Biochemist: The target is the MGS-like domain of the bifunctional purine biosynthesis protein PurH from Thermotoga maritima.

Target sequence: MKRILVSLYEKEKYLDILRELHEKGWEIWASSGTAKFLKSNGIEANDVSTITGFENLLGGLVKTLHPEIFAGILGPEPRWDVVFVDLYPPPDIDIGGVALLRAAAKNWKKVKPAF

Starting minibinder sequence: NEPVDLEAVLAYLKRKLKEAAQKVDLENPEYREALAYVRRASLNIVRRQAAEFNADPTLTLKTKFKYLMMFANVVFGVYESLVEDLQEDEAAAQ

Predicted structure:
Amino acid sequence: MKRILVSLYEKEKYLDILRELHEKGWEIWASSGTAKFLKSNGIEANDVSTITGFENLLGGLVKTLHPEIFAGILGPEPRWDVVFVDLYPPPDIDIGGVALLRAAAKNWKKVKPAF
Amino acid sequence: NEPVDLEAVLAYLKRKLKEAAQKVDLENPEYREALAYVRRASLNIVRRQAAEFNADPTLTLKTKFKYLMMFANVVFGVYESLVEDLQEDEAAAQ
Repeated sequence: MKRILVSLYEKEKYLDILRELHEKGWEIWASSGTAKFLKSNGIEANDVSTITGFENLLGGLVKTLHPEIFAGILGPEPRWDVVFVDLYPPPDIDIGGVALLRAAAKNWKKVKPAF
Repeated sequence: NEPVDLEAVLAYLKRKLKEAAQKVDLENPEYREALAYVRRASLNIVRRQAAEFNADPTLTLKTKFKYLMMFANVVFGVYESLVEDLQEDEAAAQ
């Protein structure tokens, strides 16, 4: 019913809230590393690579920077209701996470940015 | 381990948010709702990041402020994207 795309820096920090969302029937989507982490902790998660066809390209730098992911956020029929990003702390810049949030913000009526 | 001047960073961010919001019709209640939501999220995440920096004894006060200002600017970028969307919506309504 409700669908959430997550991009997490500190994955362990969000286990309790993601477990709660899963128990409430949310579909959780994430990159392969995060999806595997959630599954190993008993939380069902969908891997975005099933949409993109790419796993960990360029050492994982191209996880969510893919046309099909952004079409799923910016399109008239979005794949997700919420995009939640746990941004990298400075001095790093989470290019991928920021791009997801900005895309959701540009389609705010349909996809809520959460951070 | 002295705490970062959070009030200075928040004042800066609030000024940037206000300036950007003035680019759209603030009498439109849907615009106000969207802007208020992202504004609240932006201020809150900066407060949370400040708390994390303050808990890190390896960071100097100067570094905490530099990093928190960098973070505020990154977060403001999300607000700018919302403003752009609302501006496009306004233009389409002609």

Structural biologist: Both the structures and the effect of each mutation are computed predictions, not measurements.

Biochemist: Take Ala41→Ile, in the binder's helix 2. Is this variant predicted to be the better binder?

Structural biologist: Ala41 has no contacts to go on, because the starting design cannot be placed reliably on the target. And no, the variant is predicted comparable. Its placement is also uncertain, so the starting design remains the parent.

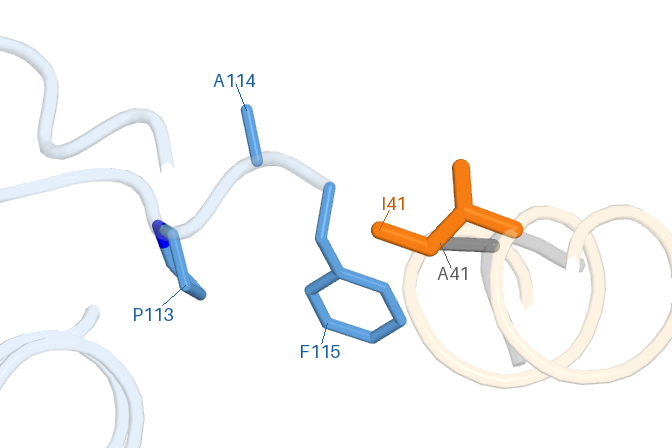
Binder mutation Ala41→Ile, with the old side chain gray, the new one orange, and target Pro113, Ala114 and Phe115 blue. Dashes in these pictures mark polar contacts in a single prediction; the discussion ignores those that don't recur across predictions.

Biochemist: Ile45, a turn along that helix, has no assignable partner either. What is the predicted consequence of Ile45→Ala?

Structural biologist: Improvement. The binder now takes a defined position, with Ala45 against the target's Phe115. Isoleucine probably crowds that ring, whereas a methyl group lets the helix come close. This variant becomes the parent.

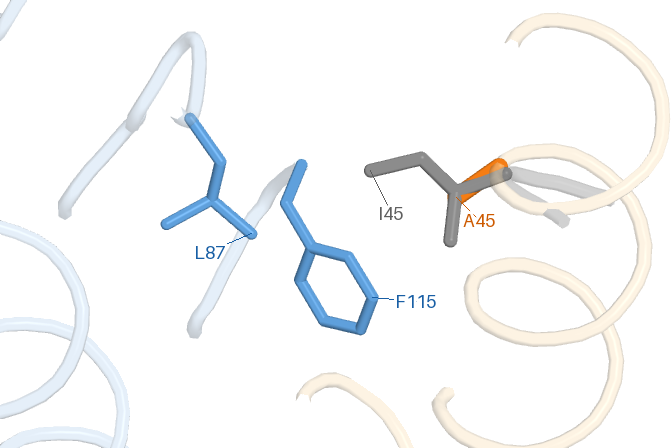
Binder mutation Ile45→Ala, with target Leu87 and Phe115.

Biochemist: What's Ser81→Tyr, in helix 3, likely to do to binding?

Structural biologist: Ser81 lies against the target's Arg102 and hydrogen-bonds to it. The mutation is likely to diminish binding greatly, and the binder loses its defined position. Tyrosine keeps a hydroxyl but carries it beyond a large ring, probably too far out for the same bond. Ser81 stays.

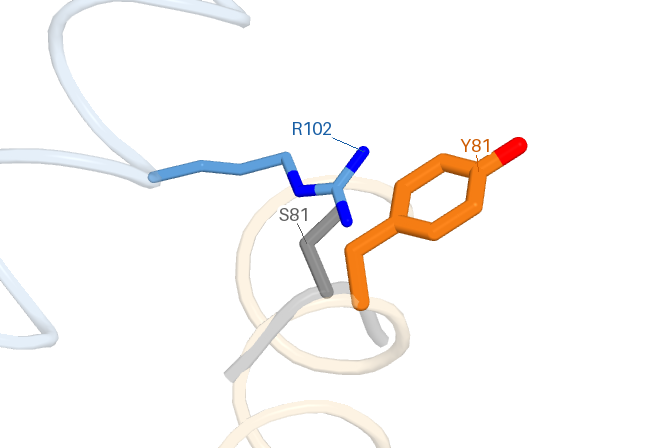
Binder mutation Ser81→Tyr and target Arg102, with the parent overlaid on the variant's pose.

Biochemist: Tighter or looser binding after Tyr67→Leu?

Structural biologist: Tyr67, also in helix 3, rests on Pro90 and Pro91 in a target loop. Much looser, by the prediction, with no dependable arrangement of the complex. Aromatic faces stack well on proline rings, and leucine presumably cannot replace that flat surface. The parent keeps its tyrosine.

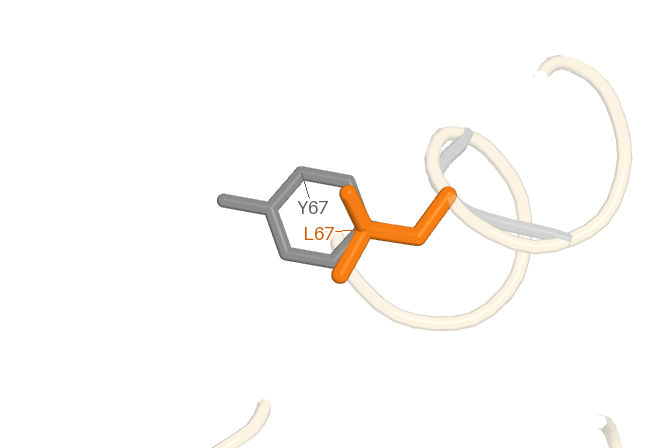
Binder mutation Tyr67→Leu, with the parent overlaid on the variant's pose.

Biochemist: What is the expected binding outcome of Gln49→Lys?

Structural biologist: Gln49 reaches from helix 2 to Pro89 and Pro90 in the same target loop. Binding is expected to diminish, so Gln49 is retained. The variant's placement is too uncertain to show why, though prolines would offer little to offset a charge held against them.

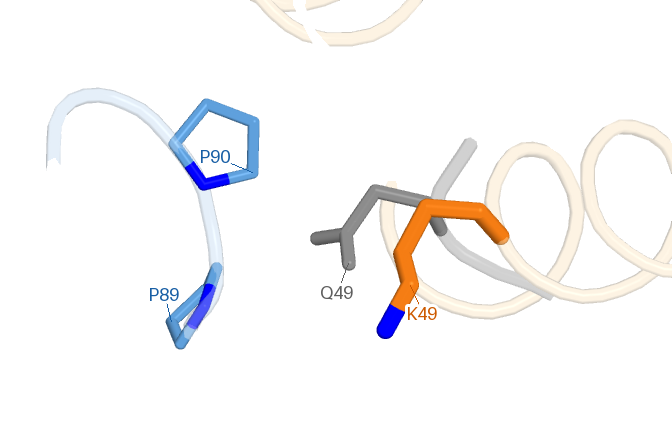
Binder mutation Gln49→Lys, with target Pro89 and Pro90.

Biochemist: Would Tyr67→Pro help or hurt the interaction with the target?

Structural biologist: This again replaces the ring lying on target Pro90 and Pro91. It is predicted to hurt badly, leaving no credible docking, and is dropped. Proline can disrupt a helix, but since helix-friendly leucine also fares poorly, losing the aromatic ring is the likelier common cause.

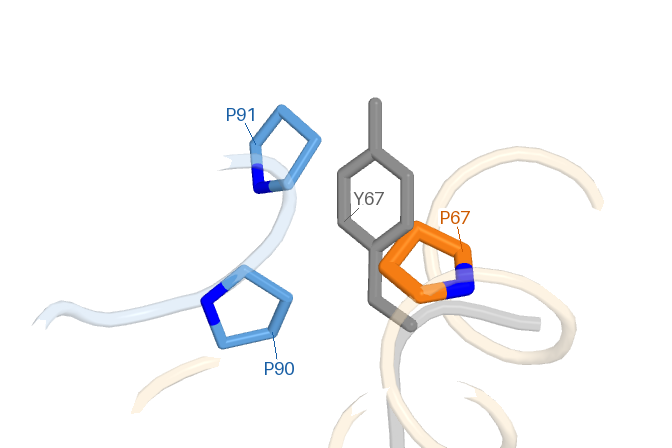
Binder mutation Tyr67→Pro, with target Pro90 and Pro91.

Biochemist: With Ala45 in the parent, is the Ala41→Ile variant predicted to be the better binder?

Structural biologist: In this parent, Ala41 touches the target's Phe115. Yes, predicted better, and it is carried forward. Ile41 meets the same ring, probably covering more of it. The same mutation makes no clear difference alongside Ile45, which suggests that added hydrophobic surface pays only once the helix can sit against the target.

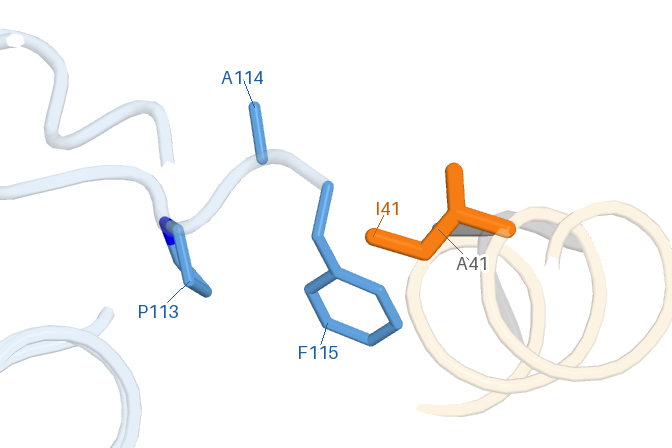
Binder mutation Ala41→Ile in the Ala45 background, with target Pro113, Ala114 and Phe115.

Biochemist: Next door, Ser42 only grazes target Phe115. Give me a verdict on the predicted effect of Ser42→Leu.

Structural biologist: Decline. It is a steep one, and the binder no longer settles convincingly on the target. As at position 45, there may be no room for a bulky side chain, however hydrophobic. Ser42 stays.

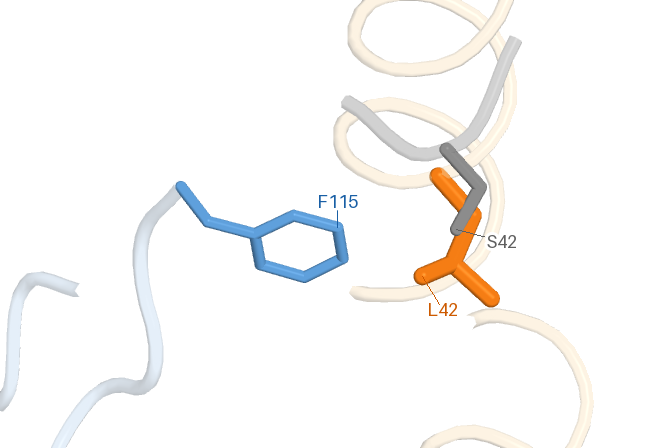
Binder mutation Ser42→Leu, with target Phe115.

Biochemist: What's Ile41→Met/Ser81→Asp likely to do to binding?

Structural biologist: Ile41 sits on target Phe115, and Ser81 hydrogen-bonds to target Arg102. The pair is likely to diminish binding sharply, and neither mutation is kept. No trustworthy contacts remain, even though aspartate might seem a natural partner for arginine. Flexible methionine may fit less snugly, or the carboxylate may not suit serine's space, but the two effects cannot be separated.

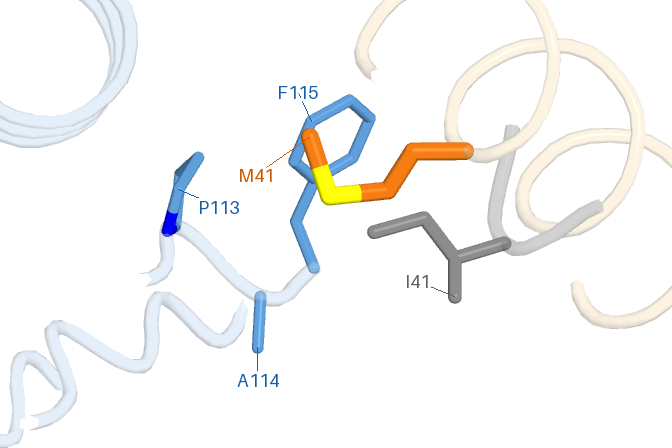
Binder mutation Ile41→Met, with target Pro113, Ala114 and Phe115.

Biochemist: Tighter or looser after Val75→Leu/Asp85→Gly?

Structural biologist: Both are in helix 3, where Val75 contacts target Phe115 and Asp85 lies against target Lys106. Predicted far tighter, making this the new parent. Leu75 still contacts Phe115, while the backbone of Gly85 hydrogen-bonds to target Trp108.

Other binder residues shift too. Tyr31 and Asp89 gain contact with Trp108 as Ala34 loses it, Ser42 closes on Phe115 as Val78 leaves it, and Gly77 loses a backbone hydrogen bond to target Arg102. Leucine may fill the space by Phe115 better, and glycine may let Trp108 approach the helix, but neither can be credited alone.

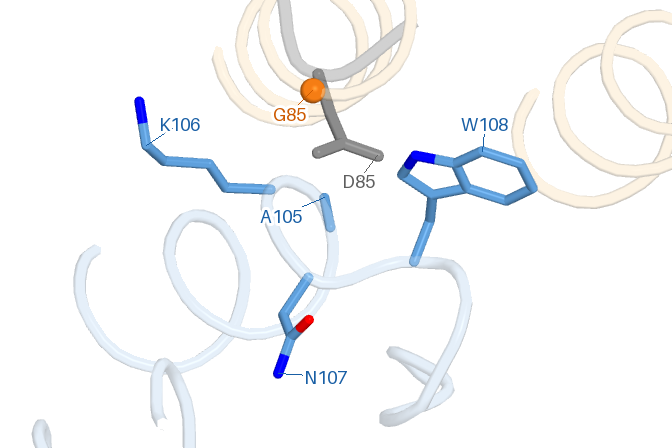
Binder mutation Asp85→Gly, with target Ala105, Lys106, Asn107 and Trp108.

Biochemist: What outcome is expected from Val38→Leu?

Structural biologist: Val38, in helix 2, just brushes the target's Pro113. Binding is expected to be about unchanged. Leu38 reaches target Phe115 and binder Gly77 regains its bond to Arg102, but the salt bridge from binder Glu84 to target Lys106 disappears. These changes may cancel, and the parent stands.

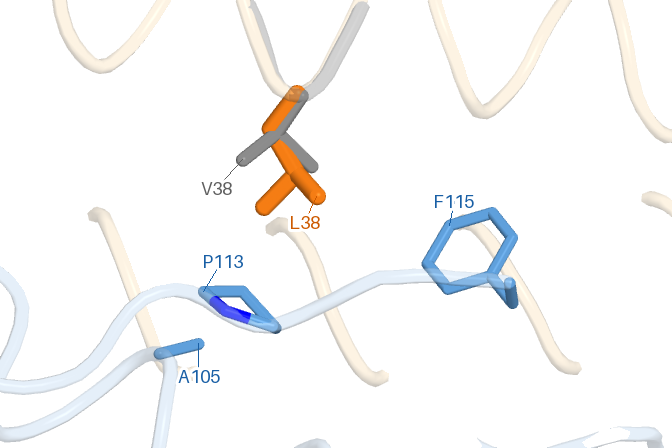
Binder mutation Val38→Leu, with target Ala105, Pro113 and Phe115.

Biochemist: Would Leu86→Met help or hurt?

Structural biologist: Leu86, in helix 3, leans on target Trp108. Neither, really, according to the prediction. Met86 keeps that contact, binder Ala34 touches the tryptophan while Asp89 no longer does, and the Gly77 bond returns. Either hydrophobic side chain seems adequate, so Leu86 stays.

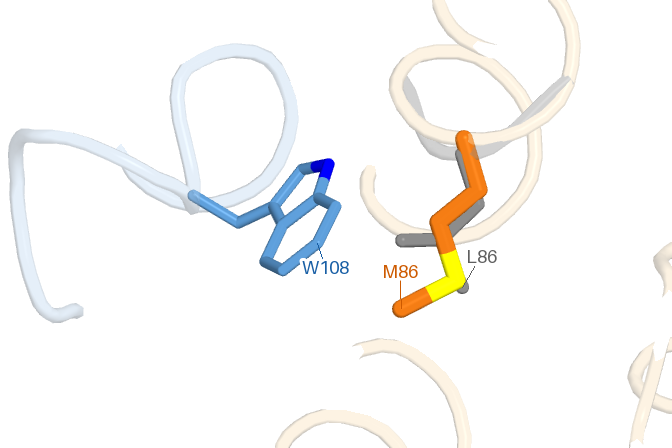
Binder mutation Leu86→Met, with target Trp108.

Biochemist: Is the Tyr31→Leu variant predicted to be the better binder?

Structural biologist: Tyr31 meets target Trp108 from helix 2. No, it is predicted worse, though with some doubt, and is not kept. Leu31 finds no consistent partner. On the binder, Glu30 and Leu86 lose Trp108 and Gln49 loses target Pro89, while Ala34 and Tyr37 pick up Trp108 and Gly77 bonds to Arg102 again. Leucine may be too short to stand in for the ring.

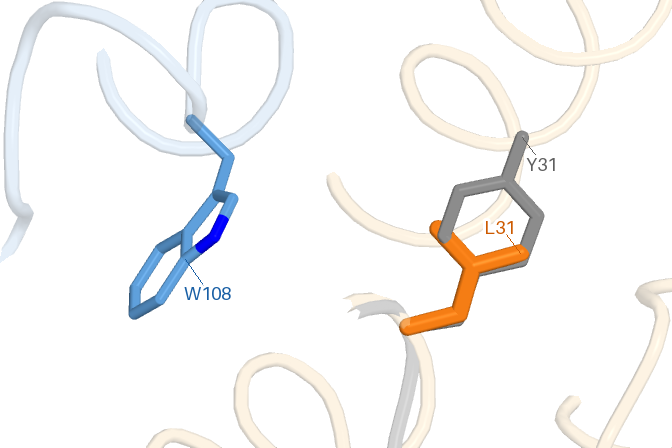
Binder mutation Tyr31→Leu, with target Trp108.

Biochemist: Gly77, in helix 3, makes only glancing contact with target Arg102 in the parent. What is the predicted consequence of Gly77→Glu?

Structural biologist: None. Glu77 merely skims target Val98 and Arg102 without forming a salt bridge, which may be why the opposite charge brings no clear gain. Gly77 is retained.

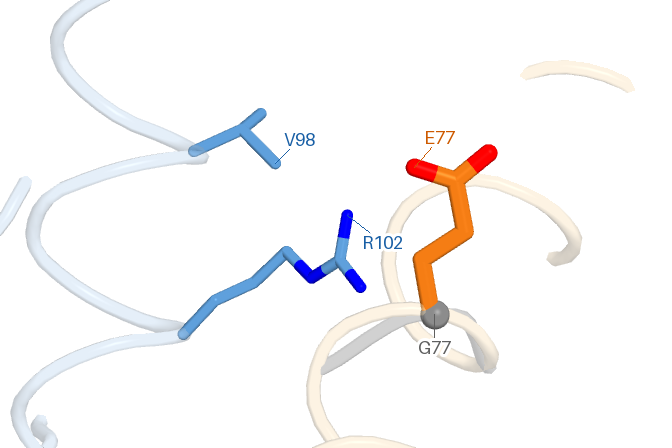
Binder mutation Gly77→Glu, with target Val98 and Arg102.

Biochemist: Which design comes out best overall?

Structural biologist: The one carrying Ala41→Ile/Ile45→Ala/Val75→Leu/Asp85→Gly. It is predicted to bind far better than the start, with a confidently modelled interface.

Its sequence: NEPVDLEAVLAYLKRKLKEAAQKVDLENPEYREALAYVRRISLNAVRRQAAEFNADPTLTLKTKFKYLMMFANVLFGVYESLVEGLQEDEAAAQ

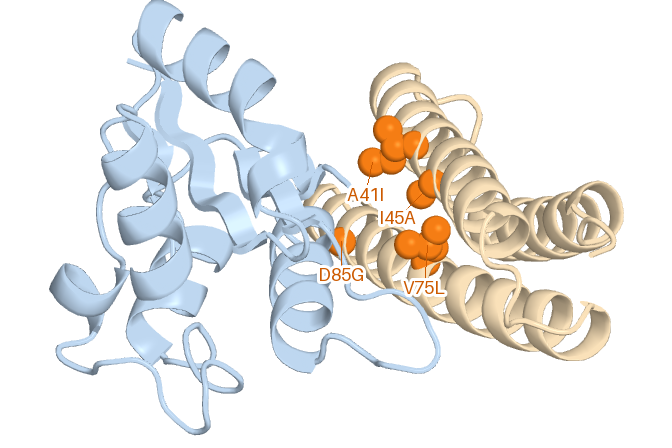
The final complex, with the target pale blue, the binder pale orange, and the side chains that differ from the start as orange spheres.

Biochemist: So what does this target want from a binder?

Structural biologist: The predictions favor a close fit around its Phe115 and Trp108. At Phe115, that means hydrophobic Ile41 and Leu75 on the binder, beside small Ser42 and Ala45. At Trp108, it means leucine or methionine at 86, probably aromatic Tyr31, and a backbone hydrogen bond from Gly85, although Gly85 and Leu75 are supported only as a pair.

The target's proline loop favors aromatic Tyr67 and neutral Gln49, and its Arg102 favors small, polar Ser81. Binder Glu52, Glu84, Glu88 and Asp89 form modelled salt bridges with target lysines, though no variant mutates them. The predictions argue against bulk at 42, 45 or 81, lysine at 49, and removing the ring at 67.